How does a small helical protein grip a surface where greasy side chains lie among polar groups and charged arginines? It has to cover the nonpolar parts without stranding the polar ones, and keep its own fold while doing so. The surface here belongs to a Streptomyces anti-sigma factor antagonist, possibly a single domain of that protein.

Target sequence: MPRPVGRPEVQLEQYALGGCWVVAVRGDLDFASLPPFRRALEDAGAAHPVVVLDAGAIGFADSSALNLLLGIHQTATLRVVSPSRRLARVLELTGTDRVFSVFPTVEGACS

Starting binder, 63 residues in three helices: SLNPEVLKNMYAKFFTKEQVEELAREAREAFEKAQKELPESDEDYIMIHAVYMGLLLAIEAMN

Backbone model:
Amino acid sequence: MPRPVGRPEVQLEQYALGGCWVVAVRGDLDFASLPPFRRALEDAGAAHPVVVLDAGAIGFADSSALNLLLGIHQTATLRVVSPSRRLARVLELTGTDRVFSVFPTVEGACS
Amino acid sequence: SLNPEVLKNMYAKFFTKEQVEELAREAREAFEKAQKELPESDEDYIMIHAVYMGLLLAIEAMN
């Protein structure tokens, strides 16, 4: 079955910085894009005590993504970096910013 | 889609029912402001409404 041409995809990059494992995400996190993001984040949380989500290029995240983030924080320490204004509002209203820490920079989250 | 037991488990691990009720009151205020200021098609309206409804479902599931 051919793939739709030109459909945006979530881009994932991962790297070590100091004592952290960084997962950088570009795109929207919704039910269609969640599976590869879930797998990457679950694998990172299983392998590393501190996982940093670089959220600076996340345009949208739905409740499924937030539930995943809460789940990861139970097995590892999750830190969220540079959320957009809208994402930061979602974290505030849901109270999830009271559970995992939010930082302005990756360097600050990894020191 | 999430069901009430999934929402209960996720919130109950990190918050008391009283804390979720406080979040719901805050989200209700945000939603009432959105209803006055934004069309129902606005992305912020839709997001705030969904968050508020999810908090109400979590509270009900925690009973």

Every structure and every verdict on binding here comes from computer prediction, with nothing measured. Each candidate is built from the baseline, the best design so far, and compared with it. Residues are the binder's unless labelled as the target's.

## Candidate 1

Q: L23 rests on the target's T94, G95 and R98, D44 pairs with its R86, and A27 and L55 graze its L93. What does L23→A/A27→E/D44→N/L55→A do?

A: It is predicted to bind about as well, so the baseline stays. The binder shifts: A23 and A55 have no steady contact and N44 loses the salt bridge, while E27 meets the target's L93 and N3 and V6 reach its S63. Gains may offset losses.

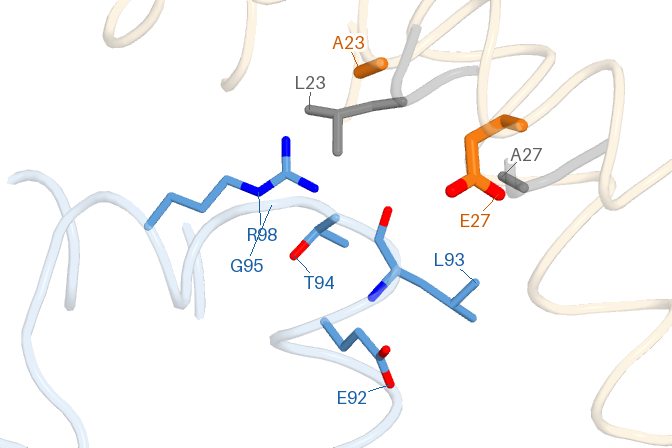
L23→A and A27→E beside the target's E92, L93, T94, G95 and R98, with old side chains gray, new ones orange and target residues blue. The close-ups each come from a single predicted structure, whose polar contacts are dashed; the discussion ignores those that don't recur across predictions.

## Candidate 2

Q: F15 and L23 share the target's G95 and R98, A27 skims its L93, and M47 covers its R89 and V90. How does F15→T/L23→G/A27→I/M47→E fare?

A: This candidate is predicted to bind far worse, and no reliable pose emerges. Removing three large nonpolar side chains and putting glycine in a helix could undermine both interface and fold.

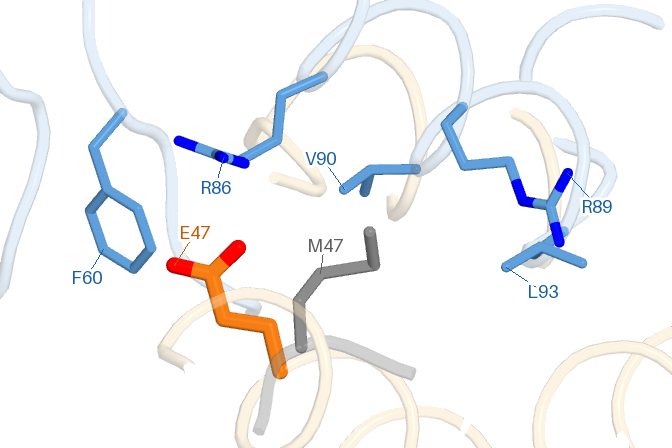
M47→E, overlaid on the earlier pose, with the target's F60, R86, R89, V90 and L93.

## Candidate 3

Q: E60, in helix 3, has no lasting contact with the target. What follows from E60→K?

A: The design is predicted to bind better and becomes the baseline. K60 also stays clear, yet N3 gains a backbone hydrogen bond with the target's S63, and V6 and L7 settle against that serine. F14 leaves the target's V99, L23 its T94 and D44 its R86. The charge reversal presumably acts indirectly; the contacts do not show how.

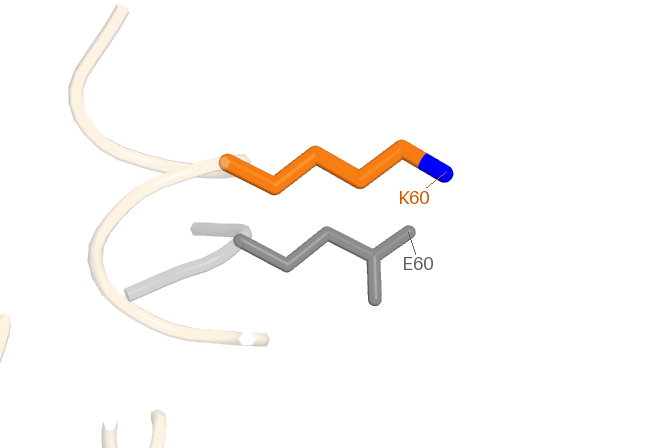
E60→K, with no target residue near enough to draw.

## Candidate 4

Q: A27, in helix 2, now makes no steady target contact. Does A27→S matter?

A: Predicted binding is essentially unchanged, and alanine stays. Serine does not engage the target either, so its hydroxyl probably has nothing to offer here.

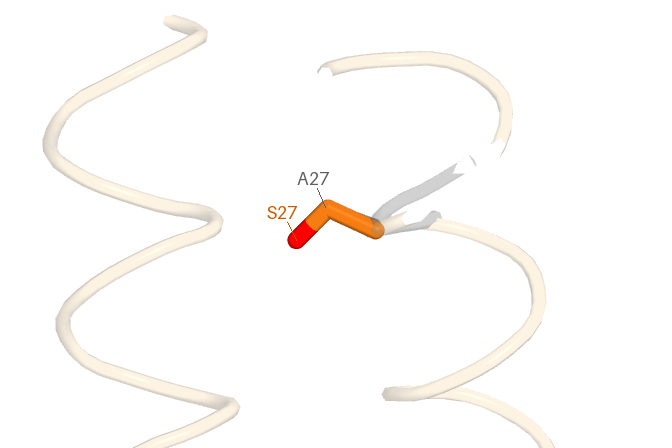
A27→S, with no target residue within drawing range.

## Candidate 5

Q: L23 lies against the target's G95 and R98. What about L23→M?

A: The two are predicted to bind similarly, so leucine remains. Methionine keeps only the target's R98, and F15 also slips off its G95. A flexible nonpolar chain appears to be an adequate substitute.

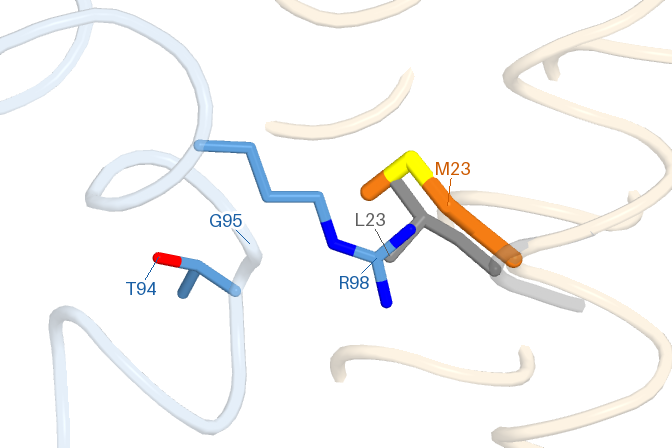
L23→M near the target's T94, G95 and R98.

## Candidate 6

Q: L7 touches the target's S63, K13 brushes its Q74, E26 pairs with its R98, and I48 sits on its L93. What comes of L7→P/K13→L/E26→D/I48→Q?

A: Little changes in predicted binding, and the baseline holds. In a shifted pose, the contacts with the target's S63 and the E26 salt bridge disappear, and Q48 only grazes its L93. Meanwhile L13, M10 and Y11 gain contacts along the target's N67–Q74 stretch, which may compensate.

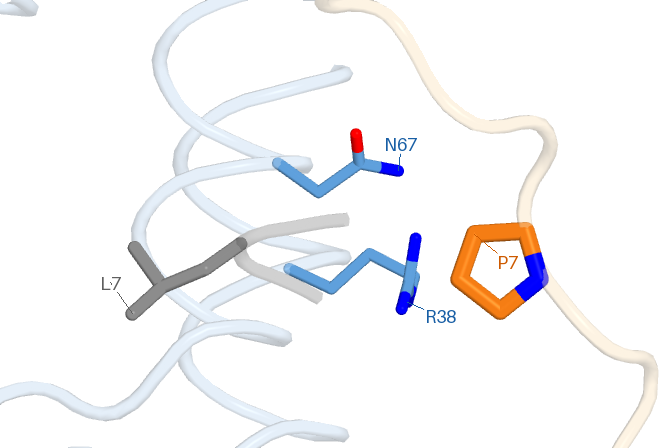
L7→P, with the old binder overlaid on the new pose, near the target's R38 and N67.

## Candidate 7

Q: V6 meets the target's S63, and F14 covers its L70, G71 and Q74. K13 and E22 just reach its Q74 and R98, respectively. How does V6→L/K13→G/F14→T/E22→V do?

A: It is predicted to bind much more weakly. The binder moves, placing L6 on the target's L70 and T14 on its V99, while G13 and V22 lose touch. The missing ring and a helix-loosening glycine are plausible causes, though neither is isolated.

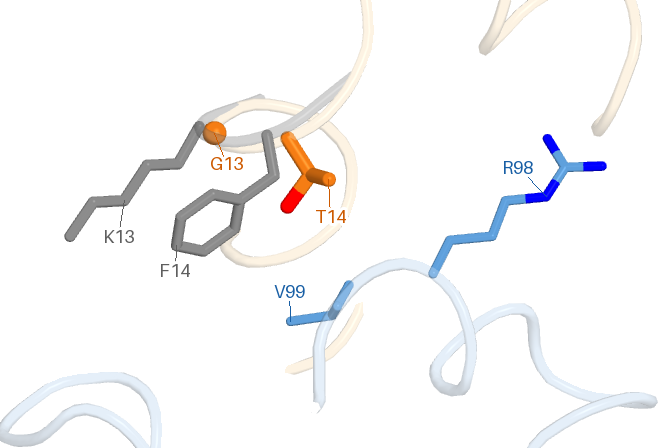
F14→T and K13→G, with the old binder overlaid on the new pose, near the target's R98 and V99.

## Candidate 8

Q: E22 makes only glancing contact with the target's R98. What does E22→M bring?

A: Predicted binding stays level, and glutamate is kept. Methionine does lie against the arginine, but covering such a flexible, charged side chain probably earns little.

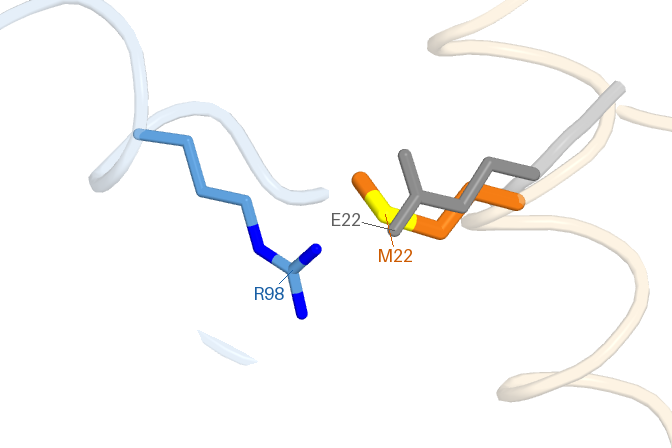
E22→M beside the target's R98.

## Candidate 9

Q: M10 nestles among the target's L66, L70 and T96, and S1 skims its F60, D62 and S63. T16 and I59 have no steady partners. What happens with S1→M/M10→A/T16→S/I59→M?

A: The result is predicted to bind far worse. A10 scarcely reaches the target's L70 and Q74, the pose changes, and N3, V6 and L7 all leave its S63. Losing methionine's reach is the likeliest cause among the four.

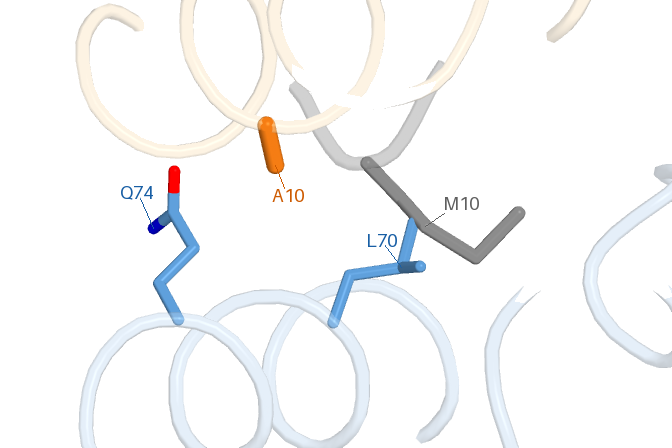
M10→A, with the old binder overlaid on the new pose, near the target's L70 and Q74.

## Candidate 10

Q: The F14 ring spans the target's L70, G71 and Q74. How does F14→L compare?

A: With leucine, the design is predicted to bind more weakly. It keeps the target's L70 and Q74 but misses G71, and F15 loses the target's G95. Glycine leaves a shallow opening on a helix, which a flat ring likely covers better.

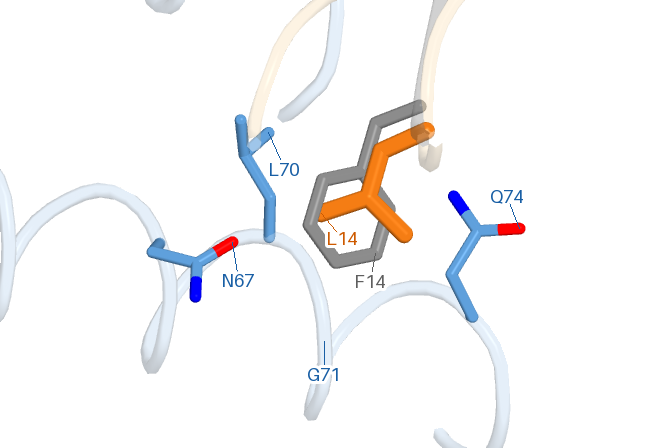
F14→L with the target's N67, L70, G71 and Q74.

## Candidate 11

Q: M10 contacts the target's L66, L70 and T96, while E26, E43 and D44 form salt bridges with its R98, R86 and R89, respectively. What does M10→F/E26→Y/E43→M/D44→L do?

A: It is predicted to bind much worse. The pose shifts, F10 retains only the target's L70, and all three salt bridges vanish, although L44 still leans on its R89. Poor ring fit, lost charge pairing or both may be responsible.

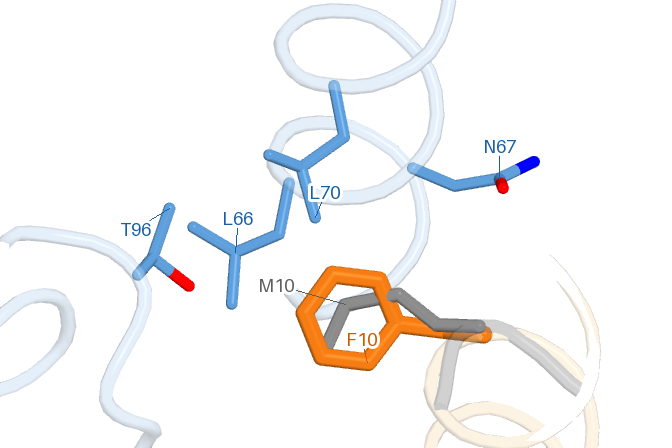
M10→F with the target's L66, N67, L70 and T96.

## Candidate 12

Q: F14 again starts out on the target's L70, G71 and Q74. What is the effect of F14→M?

A: Methionine is predicted to bind worse. Like leucine, it reaches the target's L70 and Q74 without covering G71, suggesting that shape matters here as well as greasiness.

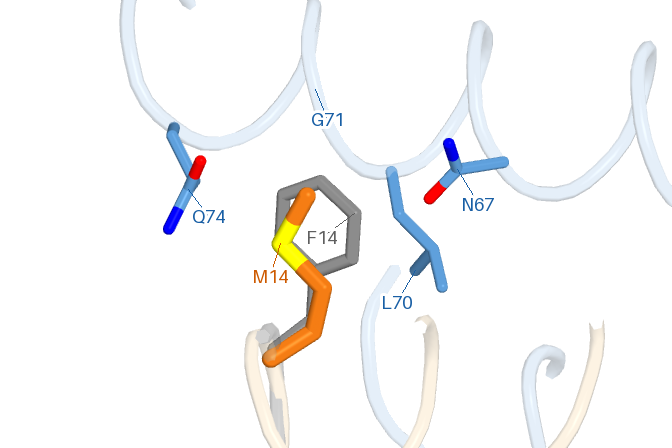
F14→M with the target's N67, L70, G71 and Q74.

## Candidate 13

Q: K8 and A12 have no steady target contacts, D44 pairs with the target's R89, and M47 rests on its L93. How does K8→R/A12→K/D44→E/M47→H fare?

A: This one is predicted to bind more tightly, and all four substitutions enter the baseline. E44 keeps the salt bridge, H47 meets the target's F60, and L2 gains its D62. R8 and K12 stay clear. Ring-to-ring packing and a longer acid may help, but the credit belongs to the set.

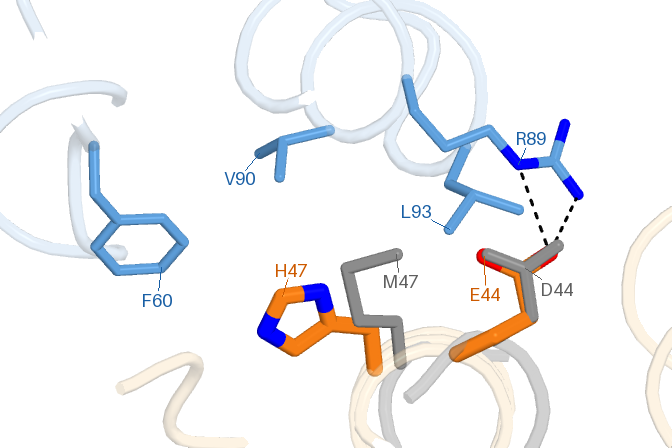
M47→H and D44→E with the target's F60, R89, V90 and L93.

## Candidate 14

Q: N3 has a backbone hydrogen bond with the target's S63, E43 and E44 pair with its R86 and R89, and I48 touches its L93. What follows from N3→G/E43→K/E44→Q/I48→V?

A: The candidate is predicted to bind more weakly. G3 and V48 preserve the old contacts, but both salt bridges go. That points to the acids, especially as K43 puts positive charge near an arginine.

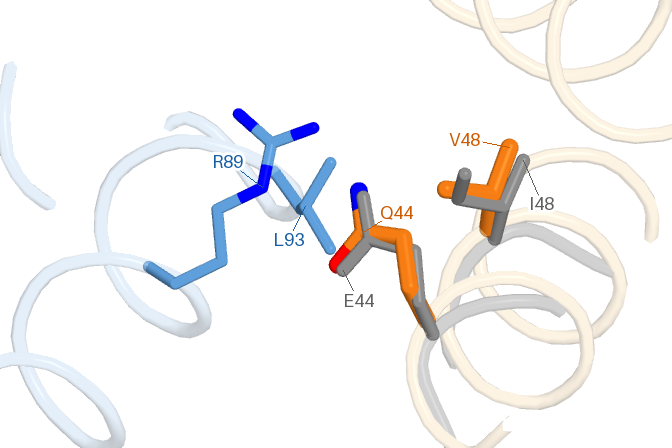
I48→V and E44→Q with the target's R89 and L93.

## Candidate 15

Q: F14 lies across the target's L70, G71 and Q74. What does a different ring, F14→H, do?

A: Histidine is predicted to bind far worse. It touches the target's L70 and forms hydrogen bonds with its N67 and Q74, but misses G71. Those bonds probably cannot repay the cost of taking a polar ring out of water and giving up nonpolar cover.

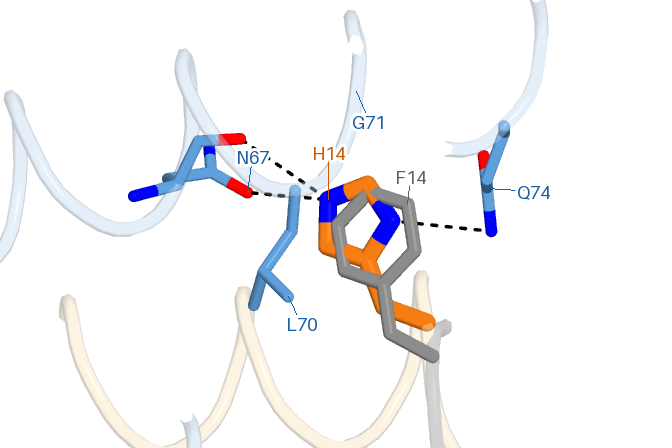
F14→H with the target's N67, L70, G71 and Q74.

## Candidate 16

Q: L23 contacts the target's G95 and R98. How does its isomer fare in L23→I?

A: It is predicted to bind much more weakly. I23 keeps both contacts and adds the target's T94, but V51 loses that threonine. H47 moves from the target's F60 to its R86, displacing the E43 salt bridge, it seems. Since methionine is tolerated, as is alanine in candidate 1, branching next to the backbone may be what upsets the packing.

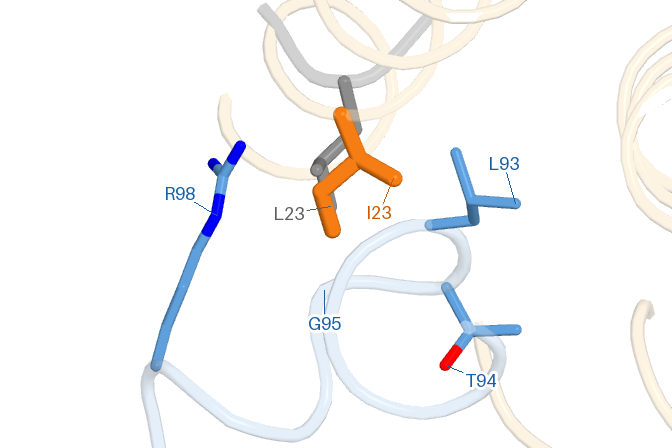
L23→I with the target's L93, T94, G95 and R98.

## Candidate 17

Q: L2 lies on the target's F60, D62 and V90, V6 on its S63, L23 on its G95 and R98, and I48 on its L93. What comes of L2→Y/V6→M/L23→A/I48→K?

A: The design is predicted to bind far worse, with no dependable pose to inspect. Extra bulk at the N-terminus or a charge facing the target's L93 could contribute. A23 appears in candidate 1 without such a drop, so it may not be the main cause.

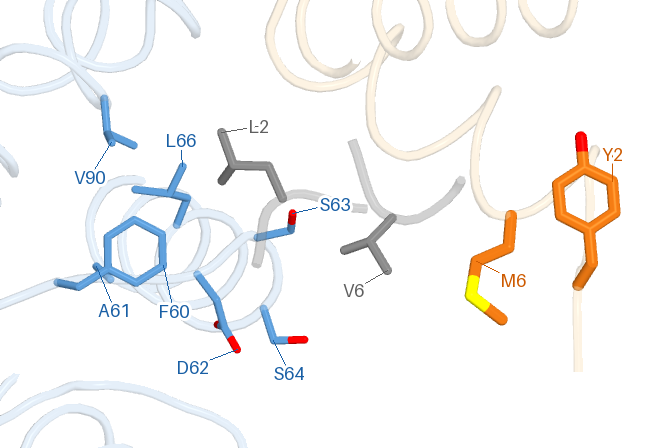
L2→Y and V6→M, overlaid on the earlier pose, with the target's F60, A61, D62, S63, S64, L66 and V90.

## Candidate 18

Q: Y11 rests on the target's T94 and hydrogen-bonds to its backbone, and L2 covers its F60, D62 and V90. S1 and E22 touch the target only lightly. What does S1→H/L2→A/Y11→H/E22→R do?

A: It is predicted to bind much worse, and its placement is uncertain. Alanine and histidine probably fall short of the contacts made by L2 and Y11, and R22 may repel the target's R98.

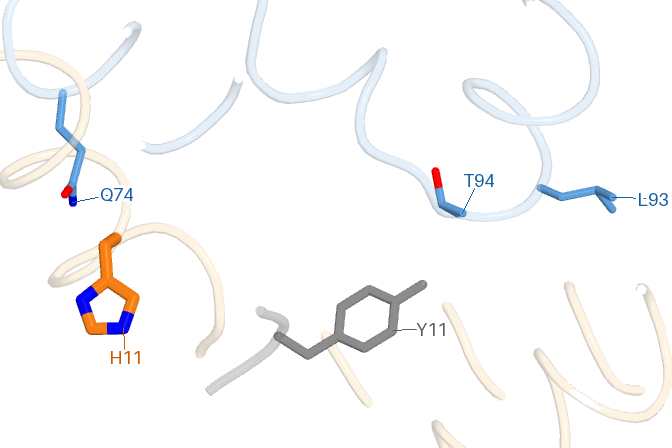
Y11→H, overlaid on the earlier pose, with the target's Q74, L93 and T94.

## What this target wants

The best design is candidate 13, carrying K8→R/A12→K/D44→E/M47→H/E60→K. It has a confidently modelled interface and is predicted to bind far better than the starting binder.

Final sequence: SLNPEVLRNMYKKFFTKEQVEELAREAREAFEKAQKELPESDEEYIHIHAVYMGLLLAIKAMN

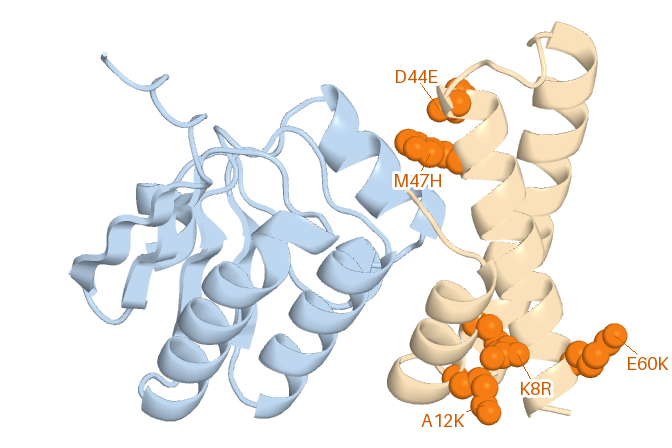
The final complex, target pale blue and binder pale orange, with side chains that differ from the start as orange spheres.

The predictions favor a nonpolar center. The clearest preference is for phenylalanine at 14, over the target's L70, G71 and Q74. At 23, leucine or methionine suits the surface near its R98. The best model also places M10 among the target's L66, L70 and T96, Y11 on its T94, F15 over its G95 and V99, and I48 and V51 on its L93, though none of these is tested alone.

Around that center, they favor acids at 43 and 44 facing the target's R86 and R89, with H47 and L2 against its F60, all on evidence from grouped substitutions. Lysine at 60 helps in the models without touching the target. The E26 salt bridge and the contacts with the target's S63 appear replaceable.

The predictions argue against smaller or polar residues at 14, isoleucine at 23 and, less certainly, replacing M10 or removing both acids at 43 and 44. An added contact or hydrogen bond does not by itself improve predicted binding.